Student: The target is a DUF465 domain-containing protein from Pseudomonadota: MTVESIAVSNNQPVELFDARSRIAHLEAKVEQADYLLAEALDSSVDYEDMLRKMQMAQKTLKEALGQERELMRLA

The starting nanobody, numbered sequentially along its chain, is: QVQLVESGGGLVQAGGSLRLSCAASGFTFPPLLMAWYRQAPGKEREWVAAIVVRRGSTKYADSVKGRFTISRDNAKNTVYLQMNSLKPEDTAVYYCYVLSYDDYWGQGTQVTVSA

Here is the predicted structure of the unmutated complex.
């Protein structure tokens, strides 16, 4: 059995211990970044605004990678 | 380690053409945007053109629209700037910029357009 749930309290961080939950979290972060990239292309008033939105997408992906690297280190 | 290798600058007569290249390597995840900036003596660095890597969408500063074309090699993280109908006002150091895990800048390549 590879499924493991560790949600013990309502305030536990979203750090579930099975692969499906971690994949879902990463997918949500990628989707958030993709939305920001689409908004940068479609809704920006000038290049500076577009760049700012793309940098927000970059930050979202950096946070997701950093969070995964920390989880892998603890495992 | 990330490396940006710029080339293609030089001296050209007004009305002439140049093609700049920026070969980018060593990224830990794909670039989001690749762009060219330029800086003339005594002026602030200004944006020239950008390509959004995932979509291939391009954008240009008004001063170069219709004369410059940014493009990217499909197989590599290499960005180009085709510069046509060059004017003395285009004289500057041209910098490659890559938005990836971090922001990266090239060392610059000099473009000089003589009357």
């Amino acid at each position: 059995m590879t499924v493991e749930s560790i949600a013990v309290s309502n305030n536990q961080p979203v750090e579930l211990f099975d692969a499906r939950s971690r994949i879902a979290h990463l997918e949500a972060k990628v989707e958030q970044a993709d939305y920001l990239l689409a908004e940068a292309l479609d809704s920006s008033v000038d290049y500076e605004d577009m760049l700012r939105k793309m940098q927000m997408a970059q930050k979202t992906l950096k946070e997701a990678l950093g969070q995964e690297r920390e989880l892998m280190r603890l495992a | 380690q990330v490396q940006l290798v710029e080339s293609g600058g030089g001296l050209v007569q007004a009305g002439g053409s140049l093609r700049l290249s920026c070969a980018a390597s060593g990224f830990t995840f794909p670039p989001l945007l690749m762009a060219w900036y330029r800086q003339a003596p005594g002026k602030e660095r200004e944006w020239v053109a950008a390509i959004v890597v995932r979509r291939g969408s391009t954008k240009y500063a008004d001063s170069v629209k219709g004369r410059f074309t940014i493009s990217r090699d499909n197989a590599k993280n290499t960005v180009y700037l085709q510069m046509n109908s060059l004017k003395p006002e285009d004289t500057a150091v041209y910098y490659c910029y890559v938005l990836s895990y971090d922001d990266y800048w090239g060392q610059g390549t000099q473009v000089t357009v003589s009357a």

Tutor: All structures and changes in binding discussed here are computed predictions, not laboratory measurements.

Student: What does Val52Arg/Tyr101Phe do to the nanobody?

Tutor: Val52 in CDR2 rests against the target's Leu41 and Met54, while Tyr101 in CDR3 contacts target Gln58, Lys62 and Leu65. The pair is predicted to be severely damaging. No reliable binding arrangement emerges, and this round cannot separate the two substitutions. The starting design remains the baseline.

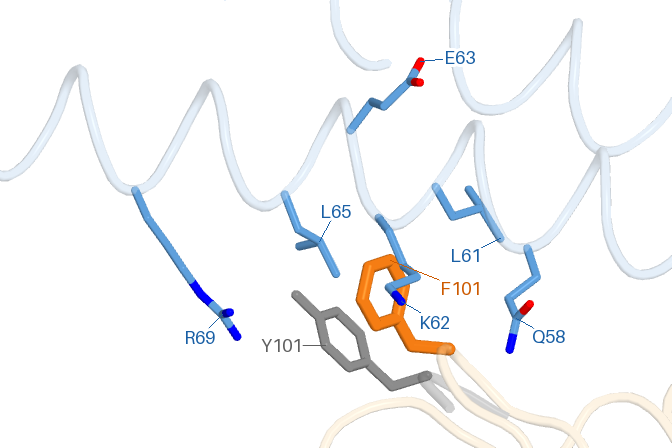
Tyr101Phe near target Gln58, Lys62 and Leu65, with the old side chain gray, the new one orange and target residues blue. These views use one predicted model apiece and draw its polar contacts as dashes; the text counts only contacts that most of the models share.

Student: How about Leu33Tyr/Arg54Asn?

Tutor: Leu33 in CDR1 touches target Met54, and Arg54 in CDR2 forms a salt bridge with target Asp34. Replacing both is predicted to be very damaging, leaving the nanobody's placement uncertain. Crowding by tyrosine or loss of the charge pair could be responsible.

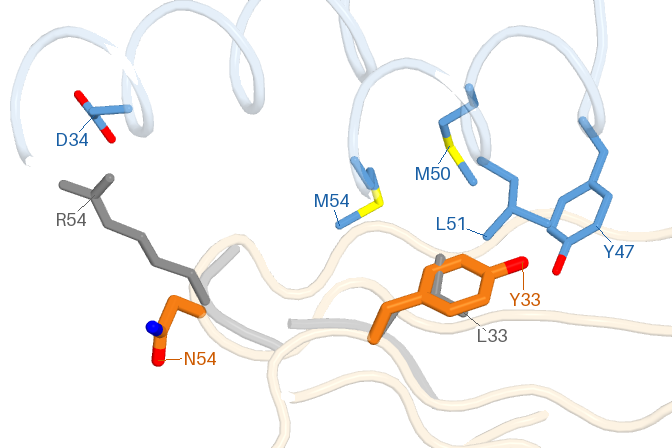
Leu33Tyr/Arg54Asn with target Asp34, Tyr47 and Met54.

Student: And Tyr97Gln/Leu99Lys, in CDR3?

Tutor: Tyr97 grazes target Leu51 and Gln55, and Leu99 lies against target Met54, Gln55 and Gln58. This round is predicted to be advantageous and becomes the baseline. Gln97 has no lasting contact, while Lys99 keeps the packing against Met54 and Gln58 and hydrogen-bonds to the latter, although binder Tyr101 loses its backbone bond there. A long, flexible side chain may suit position 99, but either substitution could explain the gain.

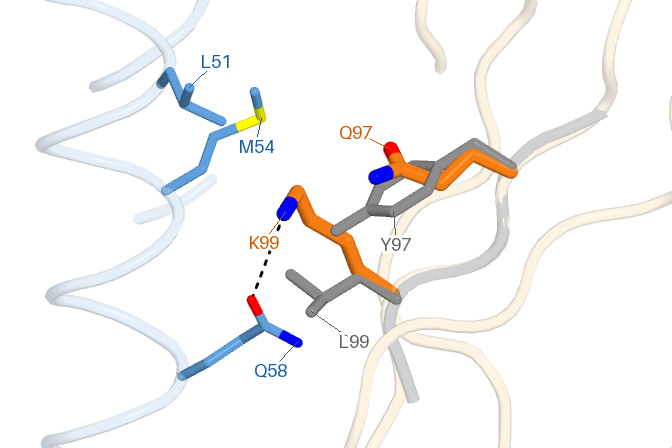
Tyr97Gln/Leu99Lys beside target Leu51, Met54 and Gln58.

Student: What happens with Phe29Gly/Arg55Ser?

Tutor: In the new baseline, Phe29 in CDR1 covers target Val30, Leu61 and Leu65. Arg55 in CDR2 pairs with target Glu31 and Asp34 and leans on Tyr35. The change is predicted to be tolerated, with no real gain, so it is not kept. Gly29 makes no stable contact, Ser55 hydrogen-bonds to target Asp42, and the nanobody shifts. New packing, including binder Leu32 against target Asp34 and Met54, may offset the losses.

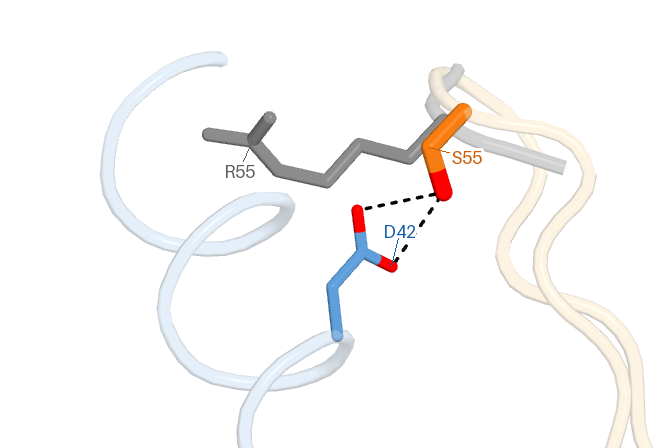
Arg55Ser with target Asp42.

Student: What about Arg54Ile alone?

Tutor: Arg54 now touches target Val30 and Asp34 and forms a salt bridge with Glu31. Isoleucine is predicted to be damaging. It retains only the Asp34 contact, suggesting that this acidic stretch of helix favors arginine's reach and positive charge.

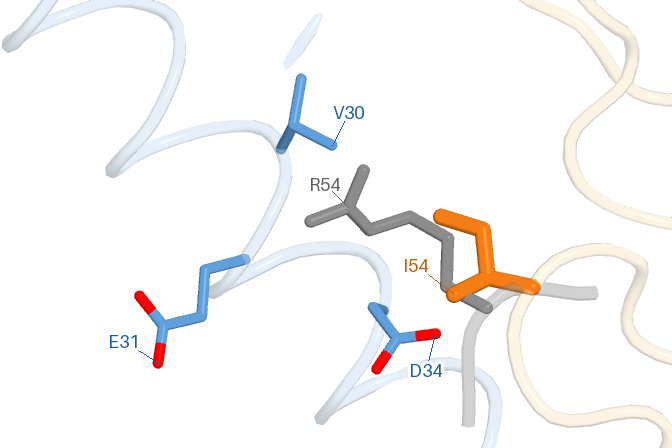
Arg54Ile beside target Val30, Glu31 and Asp34.

Student: How does Asp103Asn fare?

Tutor: Asp103 in CDR3 hydrogen-bonds to target Gln58. The substitution is predicted to be damaging and yields no dependable model of the complex. Since the two side chains are similar in size, the charged carboxylate probably matters, perhaps as the better hydrogen-bond acceptor.

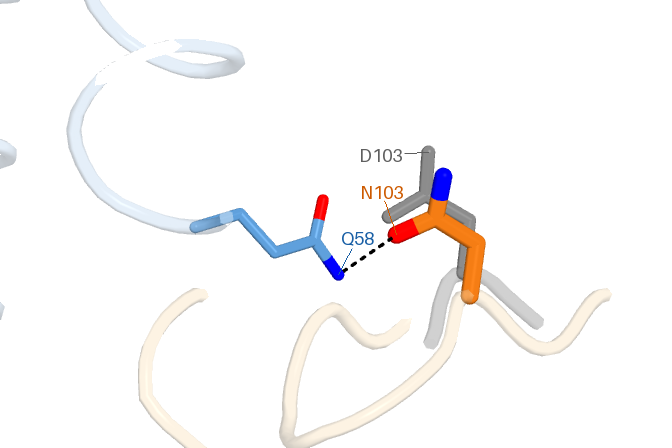
Asp103Asn with target Gln58.

Student: And Ser57Leu?

Tutor: Ser57 in CDR2 just brushes target Ala38 and Leu41. Leucine here is predicted to be damaging. It settles against Ala38, but binder Val52 loses target Leu37, and binder Arg55 loses target Tyr35. The added bulk may disturb its neighbors' fit.

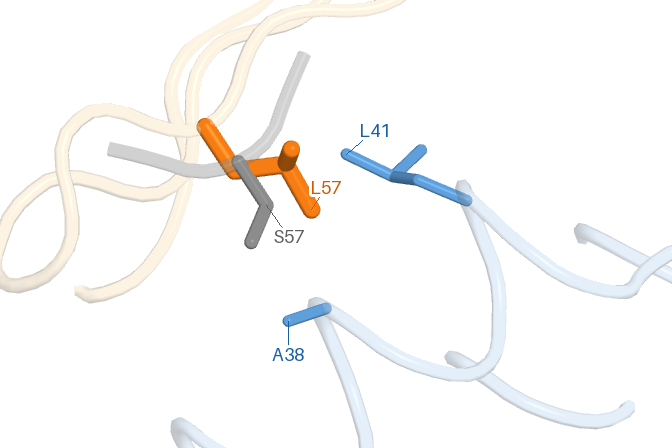
Ser57Leu near target Ala38 and Leu41.

Student: What does Arg54Ser/Arg55Ser do?

Tutor: Between them, these arginines form salt bridges with target Glu31 and Asp34 and touch Val30 and Tyr35. Losing both is predicted to be highly damaging, with no convincing placement on the target. Because Ser55 is tolerated alongside Gly29, the likely problem is losing Arg54, or both charges at once.

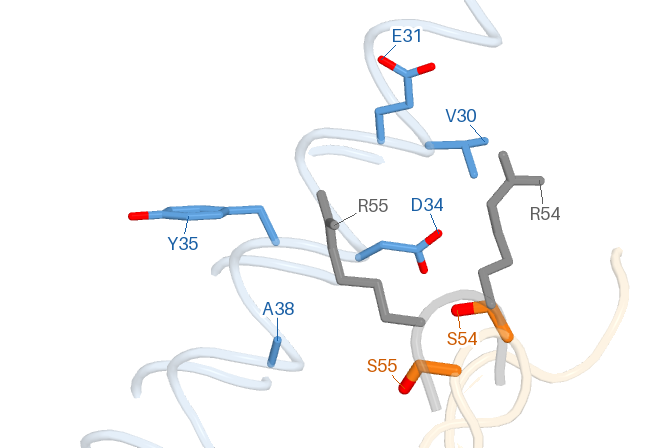
Arg54Ser/Arg55Ser with target Val30, Glu31, Asp34 and Tyr35.

Student: What about Val52Arg by itself?

Tutor: In this baseline, Val52 nestles among target Leu37, Ala38 and Leu41. Arginine is predicted to be severely damaging, and its contacts cannot be assigned reliably. A long, charged side chain probably fits this nonpolar patch poorly, which could also account for the first round.

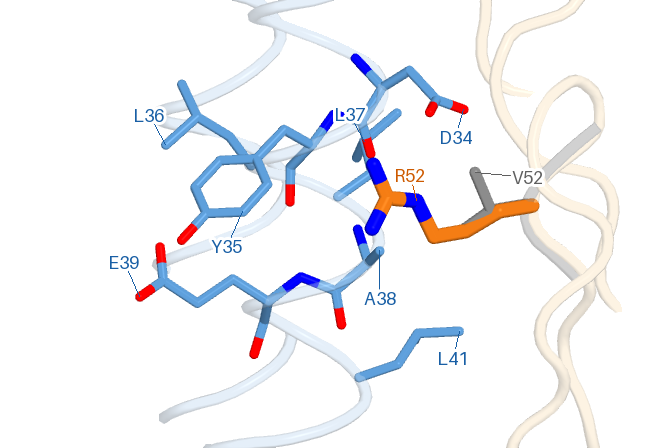
Val52Arg beside target Leu37, Ala38 and Leu41.

Student: And Phe29Val/Arg55His?

Tutor: Phe29 spans target Val30, Leu61 and Leu65, while Arg55 engages target Glu31, Asp34 and Tyr35. Together the substitutions are predicted to be damaging. Val29 reaches only Leu65. His55 lies against target Asp34, Tyr35 and Ala38 without salt bridges, and binder Arg54 loses its bridge to Glu31. Since glycine and serine are tolerated at these positions, that knock-on loss may matter more than side-chain size.

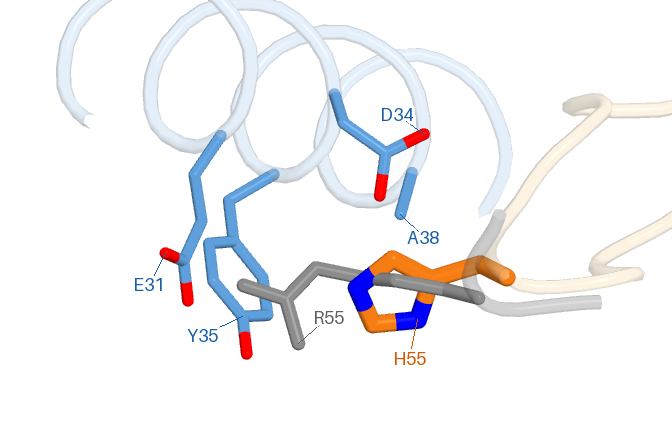
Arg55His with target Glu31, Asp34, Tyr35 and Ala38.

Student: How does Arg55Tyr/Thr58Met turn out?

Tutor: Arg55 holds its salt bridges to target Glu31 and Asp34, and Thr58 in CDR2 skims target Leu41. This combination is predicted to be strongly damaging. Two bulky replacements might crowd the helix, but without a trustworthy structure the cause stays open.

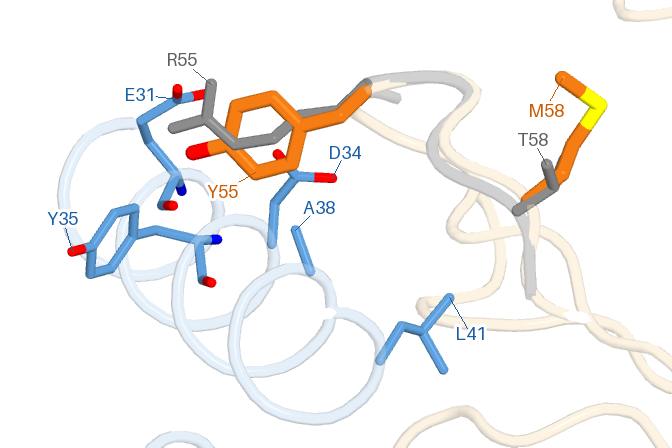
Arg55Tyr/Thr58Met near target Glu31, Asp34 and Leu41.

Student: What about Lys99Met?

Tutor: Lys99 lies along target Met54 and Gln58, hydrogen-bonding to the glutamine. Methionine is predicted to be advantageous and joins the baseline. It gives up that bond but keeps both packing contacts and adds target Leu37. Binder Tyr101 regains its backbone bond to Gln58, and binder Val52 and Arg54 gain interactions with target Asp34. A flexible, uncharged chain seems to suit these largely nonpolar surroundings better.

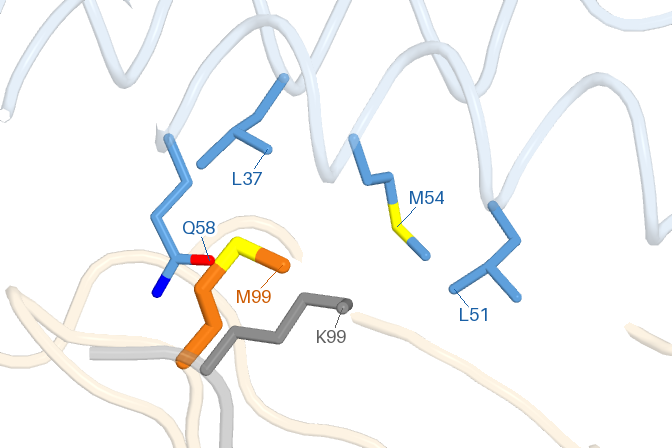
Lys99Met among target Leu37, Met54 and Gln58.

Student: And Val52His/Tyr101Phe?

Tutor: Val52 touches target Asp34, Leu37, Ala38 and Leu41, and Tyr101 meets target Gln58, Lys62 and Leu65. The pair is predicted to be tolerated, roughly matching the baseline without replacing it. His52 hydrogen-bonds to Asp34 and still touches Leu37 and Ala38. Phe101 moves to target Val30 and Leu61, while binder Phe29 loses Leu61 and Leu65. Gains and losses appear to cancel, and in this pairing position 52 can accept a polar ring.

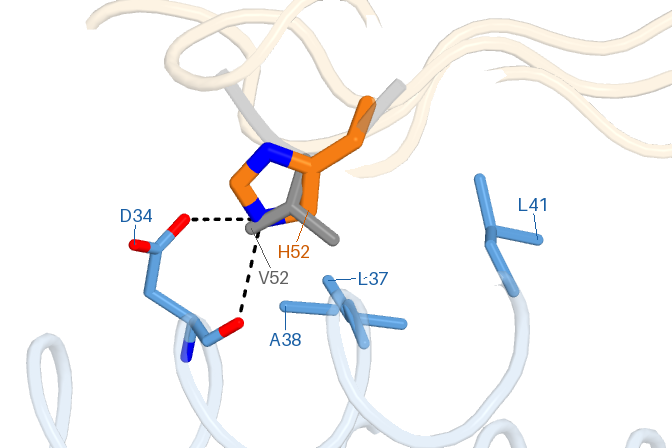
Val52His with target Asp34, Leu37, Ala38 and Leu41.

Student: What does Phe27Ile/Pro31Val do?

Tutor: Neither of these CDR1 residues touches the target consistently. Changing them is predicted to be advantageous, so both substitutions enter the baseline. The new residues also lack stable contacts, but binder Leu32 gains target Leu61 while binder Phe29 loses target Val30. The contacts do not clearly explain the gain, though the loop's shape may change.

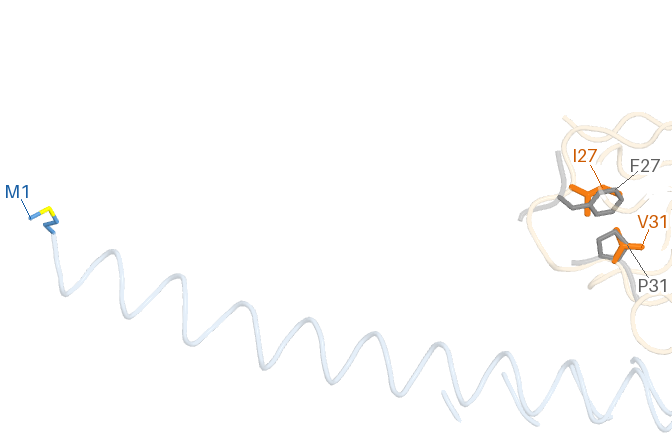
Phe27Ile/Pro31Val with target Met1.

Student: How about Thr58Ala/Lys59Arg?

Tutor: Thr58 lightly touches target Leu41. Lys59, also in CDR2, bonds to that residue's backbone and rests against it and target Met50. This round is predicted to be damaging. Ala58 still grazes Leu41, and Arg59 adds packing and a backbone bond with target Ser44. However, binder Leu32 loses target Leu61, and binder Arg54 loses target Val30 and a salt bridge it now makes with Glu27. The local gain may cost a better fit elsewhere.

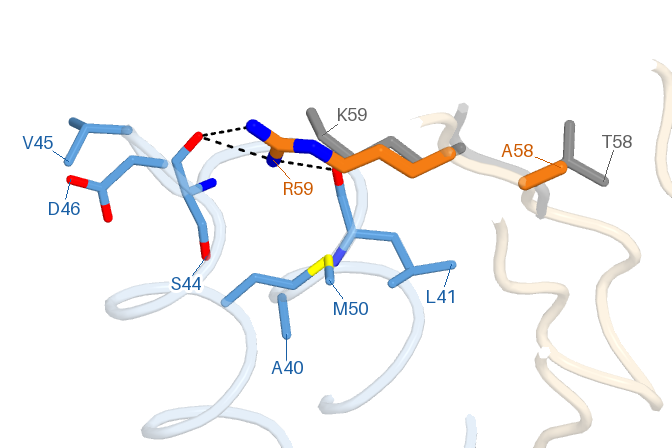
Thr58Ala/Lys59Arg beside target Leu41, Ser44 and Met50.

Student: And Met99Ile/Asp102Gln?

Tutor: Met99 contacts target Leu37, Met54 and Gln58, and Asp102 in CDR3 forms a salt bridge with target Lys62. The change is predicted to be very damaging, with no clear bound arrangement. Isoleucine's branching, the lost charge pair or both could be at fault.

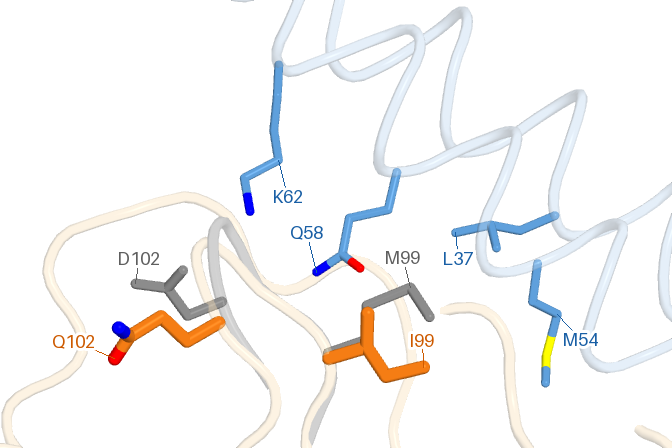
Met99Ile/Asp102Gln with target Leu37, Met54, Gln58 and Lys62.

Student: Which design comes out best overall?

Tutor: The one carrying Phe27Ile/Pro31Val/Tyr97Gln/Leu99Met. Its predicted interface is far better than the starting one, although confidence in it is moderate. Its sequence is: QVQLVESGGGLVQAGGSLRLSCAASGITFPVLLMAWYRQAPGKEREWVAAIVVRRGSTKYADSVKGRFTISRDNAKNTVYLQMNSLKPEDTAVYYCQVMSYDDYWGQGTQVTVSA

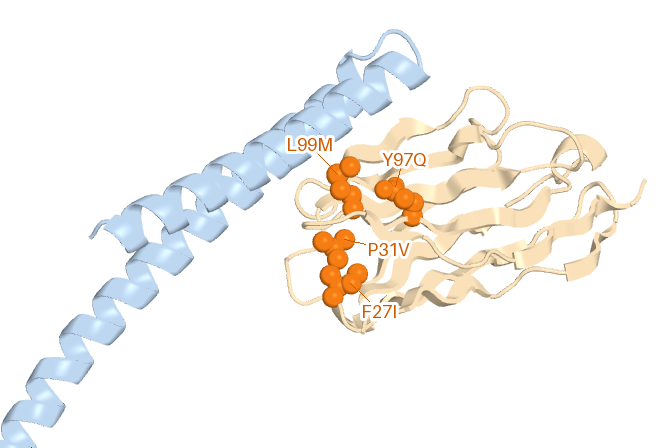
The final complex, with the target pale blue, the binder pale orange and side chains that differ from the start as orange spheres.

Student: So what does this target want from a binder?

Tutor: The predictions favor nonpolar packing on its helices, flanked by complementary charges. Binder Leu32, Leu33, Val52 and Met99 gather around target Leu37, with methionine preferred over lysine at 99. Binder Phe29 covers nearby leucines, and the framework aromatics Tyr37 and Trp47 meet target Tyr47.

Arginines at binder positions 54 and 55 face the target's Glu27, Glu31 and Asp34, with clearer evidence for keeping Arg54. In CDR3, the predictions favor Asp103 opposite target Gln58, and probably Asp102 opposite target Lys62, supported by backbone bonds from binder Ser100 and Tyr101. They also favor Ile27 and Val31 together, despite their lack of steady contact.

They argue against arginine at 52, leucine at 57, asparagine at 103 and removing both of those CDR2 arginines. An added contact is no assurance of progress when it comes with losses elsewhere in the interface.